# Mutating a minibinder against the acetylase RimI

The target was ribosomal protein S18 acetylase RimI from Weeksellaceae.

Target sequence: MLSIRDILCKDVLAQEIYQCYCRTFPPDERRDEGQFFSLFVNEKVEVLSIHHKDAIVGYLIIWHLQDFVFLEHFEIFSHFRGQGLGSEVLQLLKNEYRHIVLESEPDSLSKIAKKRIEFYQRNSFRIIDENYIQPPYSKDKNALPLFLLANFSDADKAVIKENIYTVVYNQDKKSLT

Starting binder: SVEEEFERDLKTLAEIFAGLVRQNKGDEAKQADLIKIYLTKQKRRAKRMDPAIVRDFKEKGLIQ

Here is the predicted structure of the unmutated complex.
Amino acid sequence: MLSIRDILCKDVLAQEIYQCYCRTFPPDERRDEGQFFSLFVNEKVEVLSIHHKDAIVGYLIIWHLQDFVFLEHFEIFSHFRGQGLGSEVLQLLKNEYRHIVLESEPDSLSKIAKKRIEFYQRNSFRIIDENYIQPPYSKDKNALPLFLLANFSDADKAVIKENIYTVVYNQDKKSLT
Amino acid sequence: SVEEEFERDLKTLAEIFAGLVRQNKGDEAKQADLIKIYLTKQKRRAKRMDPAIVRDFKEKGLIQ
């Protein structure tokens, strides 16, 4: 049975997850150490471990925004891929949080990026903005062209972007223009 | 048990945030923020738990 559990603080598990996170996500697509561990004292954030048959098989970082959950990072560790666990996790999330938004690399970028887009589309997500720019995580990092995806049909991308930019990426409202 | 696991997690959460509040002695605004964060995290855990257990724990003062 697949389950999801809160990681309560910067403990051994959280530190192991951070190491995996750094190996999986390029610097421009992730938080550095201080910024990552600040998530545990942020009221809008849950850092979640994914459990299957007494093994930790992955993790999620989610944000509780105004009218949706933003799935900032989602990884099933490579050893556990190919078993449908990613879809099961998304099903659990959809059962608890009706409206979910996420960012993904454009399908034209690579074979892996294309497979991730197809994975989300099979799980009821659709591309709502092909011109989306992920703001930089810090001033010394780059903004990235990504696709914005949502699992609900009446998604207002302008409102969604404003919420993500200001809350997740700490952007000034004036800088959104 | 599920109930014992829930109680253990709530106790751990309380201990973590009590420590953070003590580390910020003299900063009332930060202490208030930390308490708000603690209560939000407690509420999320309660939403995932059997309503009967949650009701019992509220009566016992283990959660808000």

All structures and binding effects here were predicted, and none was measured.

## 1. D9L, I37L, R44E

With D9L, I37L and R44E, computed binding went down sharply, leaving no reliable pose. On binder helix 2, Arg44 had hydrogen-bonded to the target's His64 and Glu43 backbone and lain against its Glu46. A glutamate would probably be repelled by these acidic neighbours. The other mutations may have contributed, as Ile37 had rested on target Val41 and Glu43, and Asp9 had grazed target Leu8.

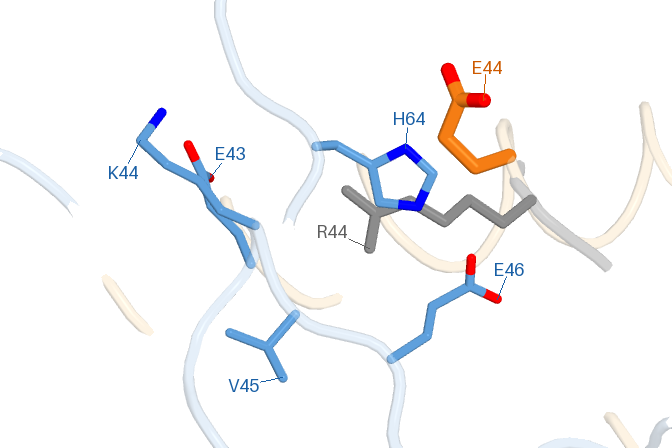
R44E overlaid on the template's pose near target Glu43, Glu46 and His64, with the old side chain gray, the new one orange and target residues blue. In every panel, a dashed line is a polar contact in that particular model; only those that persist from model to model count as bonds in the text.

## 2. P51R

P51R was predicted to improve binding and became the template. Pro51, in helix 2, had made no lasting contact, whereas arginine reached target Glu96. Complementary charge could explain the gain, as could removing a proline from a helix. The binder's Thr40 also gained a hydrogen bond to target Glu43, and its Lys41 bonded to the target backbone at Asn42 and Val45, although its Arg44 lost the His64 bond.

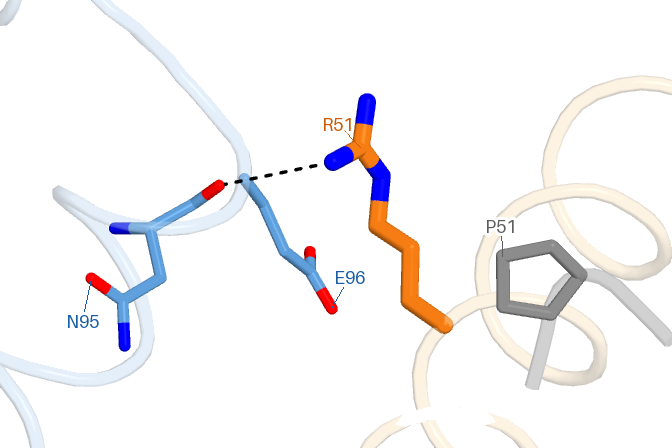
P51R beside target Asn95 and Glu96, with the old binder overlaid on the new pose.

## 3. I37W, R44S, R48K

Combining I37W, R44S and R48K gave far lower predicted affinity and no dependable pose. Binder Arg48 had formed salt bridges with target Asp6, Glu46 and Glu96 and a hydrogen bond with Tyr97. Lysine kept the charge but lacked arginine's broad guanidinium group, which can engage several partners at once. Serine probably fell short of Arg44's partners, and tryptophan may have crowded the Ile37 site.

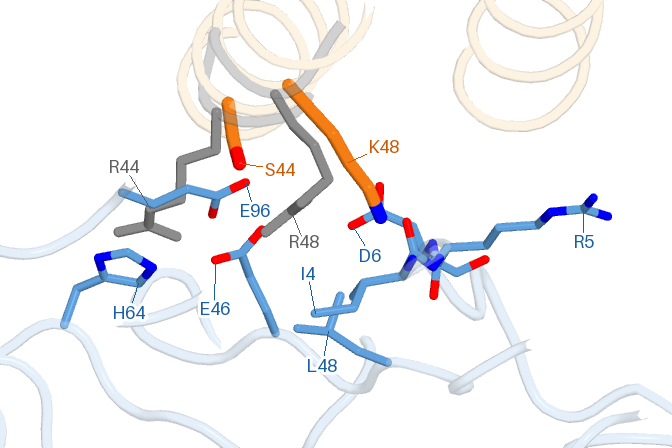
R48K and R44S on the template's pose, near target Asp6, Glu46, His64 and Glu96.

## 4. I37E, R44G, R45N

The mutant carrying I37E, R44G and R45N underperformed badly in silico and could not be placed with confidence. Binder Arg45 had paired with target Asp6 and touched Leu8. Removing it along with Arg44, while adding an acid beside target Glu43, plausibly spoiled the charge match. Glycine may also have loosened the helix.

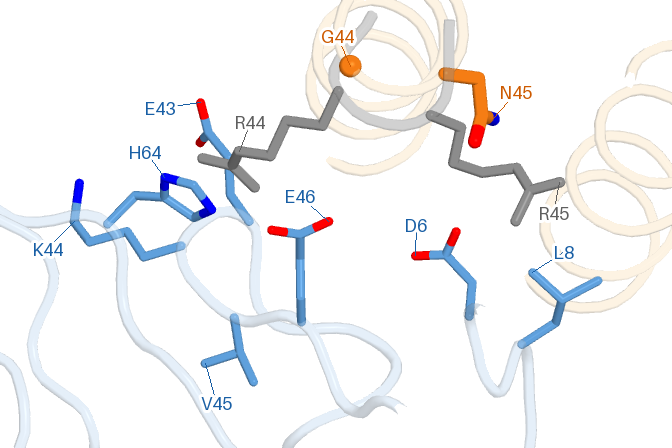
R44G and R45N on the template's pose, near target Asp6, Leu8, Glu43 and Glu46.

## 5. E5L, I37M, R44K

Together, E5L, I37M and R44K were predicted to impair binding severely, again without a trustworthy pose. Binder Glu5 had only brushed target Arg5, and methionine kept position 37 hydrophobic. This hinted that position 44 needed arginine's shape and hydrogen bonding as well as its charge, though the mutations were not separated.

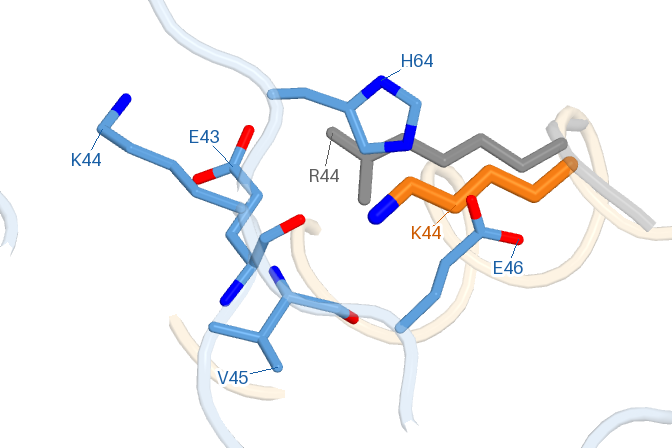
R44K on the template's pose, near target Glu43, Lys44, Glu46 and His64.

## 6. I16F, F17Y, T40S

After I16F, F17Y and T40S, the modelled interaction got much weaker. On binder helix 1, Ile16 had covered target Leu8 and Cys9, while phenylalanine touched Cys9 and Val41 instead. Binder Tyr17 gained a hydrogen bond to the backbone of target Phe40, but Ser40 lost threonine's bond and most of its contact with target Glu43. The losses apparently outweighed the new contacts.

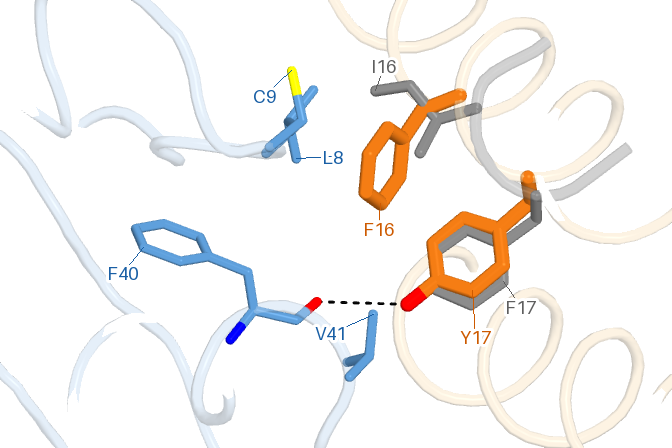
I16F and F17Y with target Leu8, Cys9, Phe40 and Val41.

## 7. D33E

D33E left predicted affinity essentially unchanged, and the template stayed. Neither acid at this helix 2 position engaged the target consistently, so the extra methylene presumably had little to act on.

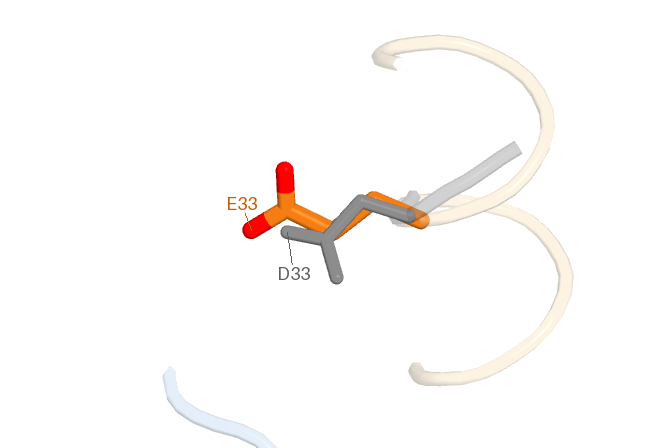
D33E, with no target residue close enough to draw.

## 8. I37D, R45E, R48Q

For I37D, R45E and R48Q, computed binding dropped steeply and no convincing pose emerged. The new acids replaced residues that had faced target Glu43 and Asp6, and glutamine could not reproduce the salt bridges of binder Arg48. Charge repulsion and lost pairing were both likely causes.

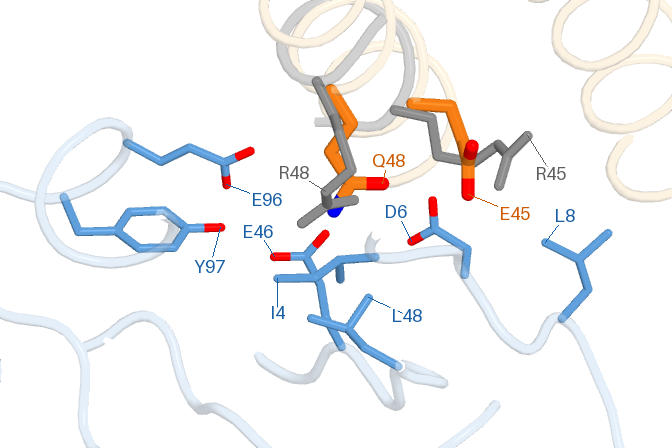
R48Q and R45E on the template's pose, near target Asp6, Leu8, Glu46 and Glu96.

## 9. D33E, R45L, A52L

The mutant with D33E, R45L and A52L outperformed the template in silico and replaced it. Binder Leu45 still lay against target Asp6 but gave up the salt bridge and the Leu8 contact, so that bridge looked dispensable. Binder Leu52 just reached target Ile4, which alanine had not. Since D33E alone had been neutral, the helix-friendly leucines were the likelier contributors.

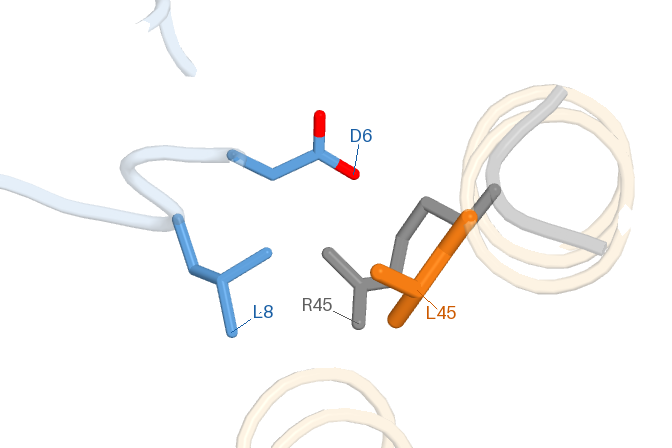
R45L beside target Asp6 and Leu8.

## 10. G19A, Q42A, Q64N

Predicted affinity with G19A, Q42A and Q64N was lower, so none was kept. These positions had no lasting target contact before or after. Elsewhere, binder Ile16 traded target Leu8 for Lys10, and target Val41 lost binder Ile37 but gained Phe17. That rearrangement may have mattered, but the contacts did not reveal its cause.

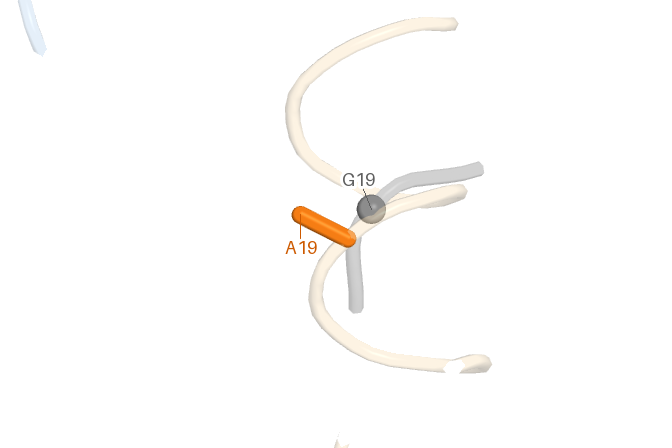
G19A, with no target residue within drawing range.

## 11. F6K, K47E, Q64N

With F6K, K47E and Q64N, the modelled interaction got stronger, and this mutant became the template. Again, none of the mutated residues held a target contact. The binder's Arg48 newly touched target Ile4, and its Leu52 settled against target Arg5, which lost a salt bridge to binder Asp9. Any benefit seemed indirect and could not be assigned to one mutation.

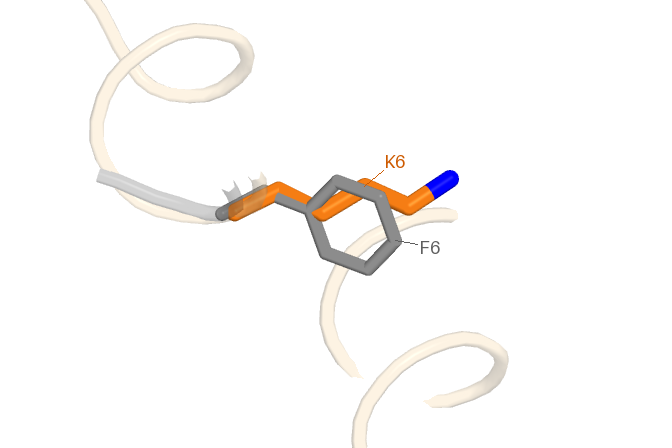
F6K, with no target residue near enough to show.

## 12. R48Y

R48Y alone was predicted to impair binding greatly. Tyrosine touched target Ile4 and Glu96 and hydrogen-bonded to the Ile4 backbone, but the salt bridges to Asp6, Glu46 and Glu96 and the bond to Tyr97 vanished. Binder Asp9, Lys36 and Leu45 lost packing too. This was the cleanest evidence for Arg48's importance, suggesting that a neutral ring could not satisfy the acidic cluster.

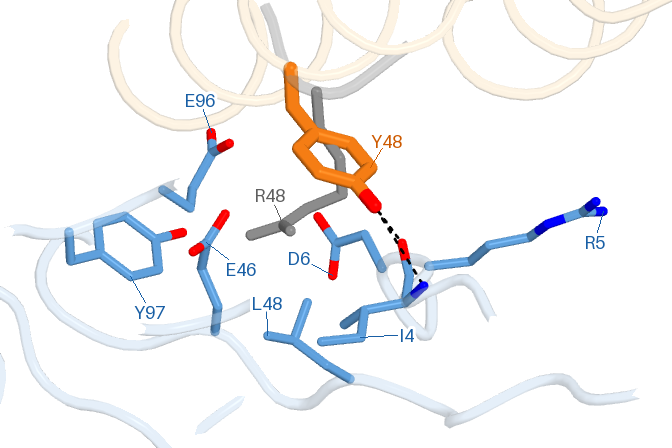
R48Y among target Ile4, Asp6, Glu46, Glu96 and Tyr97.

## 13. I37V

With I37V, computed binding held about level, and the template kept isoleucine. Valine, also β-branched, preserved the contacts with target Val41 and Glu43, so the extra carbon appeared unnecessary.

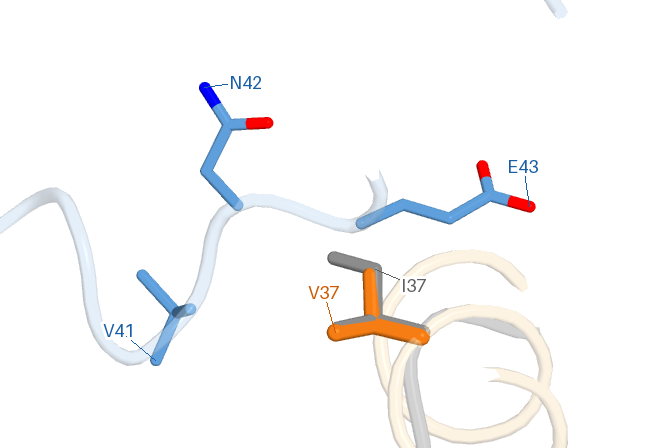
I37V beside target Val41, Asn42 and Glu43.

## 14. V2L, T40I, M49W

V2L, T40I and M49W made no clear difference in silico and were not adopted. Binder Trp49 leaned on target Arg5, which methionine had only skimmed, and Leu2 grazed it too. Binder Ile40 still touched target Glu43 but could not hydrogen-bond to it. Gains and losses may have cancelled, or each may have been small.

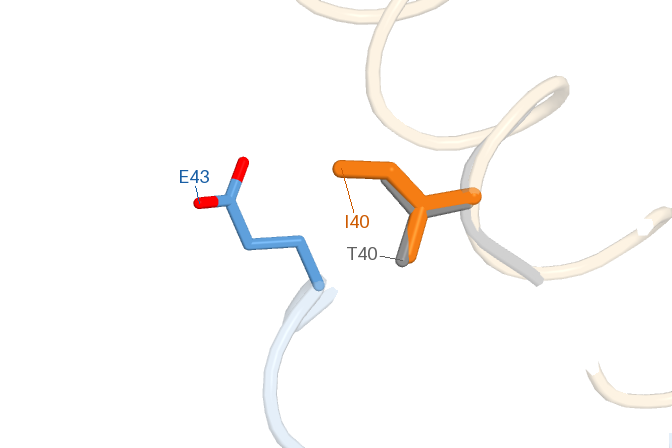
T40I next to target Glu43.

## 15. L39N, R51P, L52A

Under L39N, R51P and L52A, computed binding went down. Binder position 39 had no steady contact either way. Restoring proline removed the salt bridge that Arg51 by then made with target Glu96, and alanine lost Leu52's contact with target Arg5. Binder Arg55 also lost its bond to the backbone of target Leu2. This fitted the earlier predicted gain from P51R.

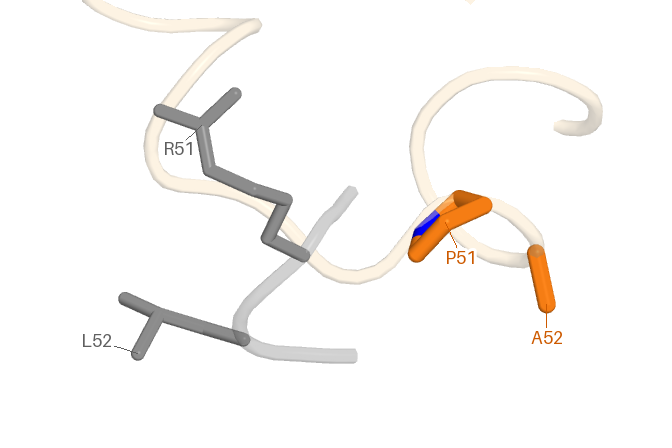
L52A and R51P, with the old binder overlaid on the new pose and no target residue close enough to draw.

## 16. L45F, R48M, E59Y

Introducing L45F, R48M and E59Y made the modelled interaction far weaker. Binder Met48 retained contact with target Ile4 and Leu48 but none of arginine's polar bonds, which was the likeliest cause given R48Y. Binder Phe45 lay on target Asp6 as leucine had, and Tyr59 lost glutamate's faint contact with target Met1.

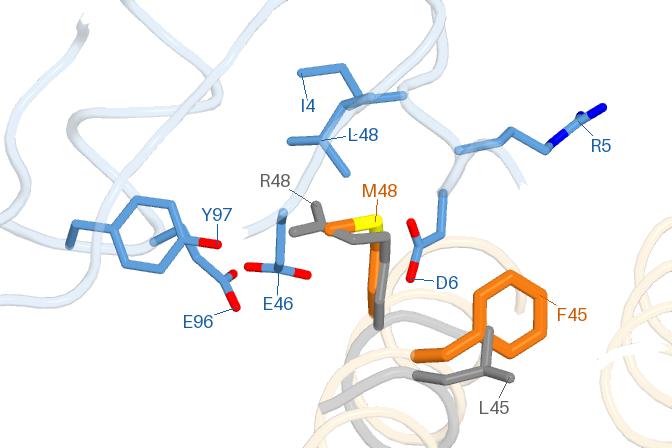
R48M and L45F near target Ile4, Asp6, Glu46, Leu48 and Glu96.

## 17. E5W, K41Y, R51K

E5W, K41Y and R51K lowered predicted affinity drastically and left no credible pose. In the template, Glu5 had paired with target Arg5 and Arg51 with target Glu96, while Lys41 had bonded to the target backbone at Asn42 and Val45. Tyrosine probably fitted that backbone site poorly, though the other mutations could have shared the blame.

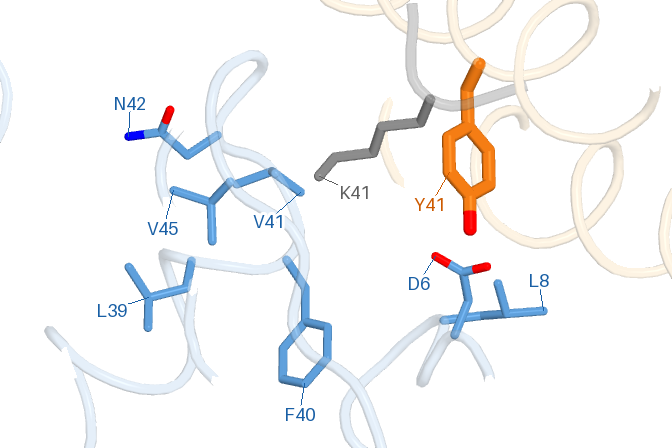
K41Y on the template's pose, near target Val41, Asn42 and Val45.

## What the predictions favored

Mutant 11 was the best overall, with much higher predicted affinity than the start and a confidently modelled interface. It carried F6K, D33E, R45L, K47E, P51R, A52L and Q64N.

Final binder: SVEEEKERDLKTLAEIFAGLVRQNKGDEAKQAELIKIYLTKQKRLAERMDRLIVRDFKEKGLIN

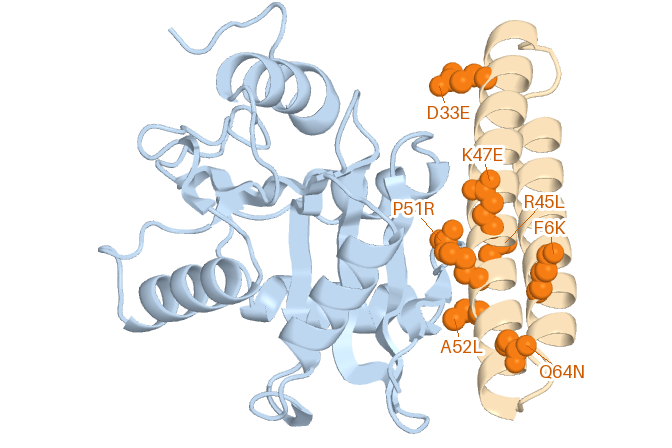
The final complex, with the target pale blue, the binder pale orange and side chains that differ from the start as orange spheres.

The predictions favored a binder whose helix 2 presented positive side chains to the target's acids. Best supported were Arg48, facing target Asp6, Glu46 and Glu96, and Arg51, beside Glu96. Arg44, near target Glu46 and His64, and Lys41, against the target backbone, also looked worth keeping, though neither was mutated alone.

Around this core, the models favored compact hydrophobic residues on the binder: Ile16 over target Leu8 and Cys9, isoleucine or valine at 37 over target Val41, and leucines at 45 and 52. Thr40 suited target Glu43, but isoleucine was tolerated in combination.

The clearest thing to avoid was a neutral residue at binder position 48. Replacing Arg44, restoring Pro51, or placing acids at 37, 44 or 45 also accompanied weaker predicted binding, always alongside other mutations.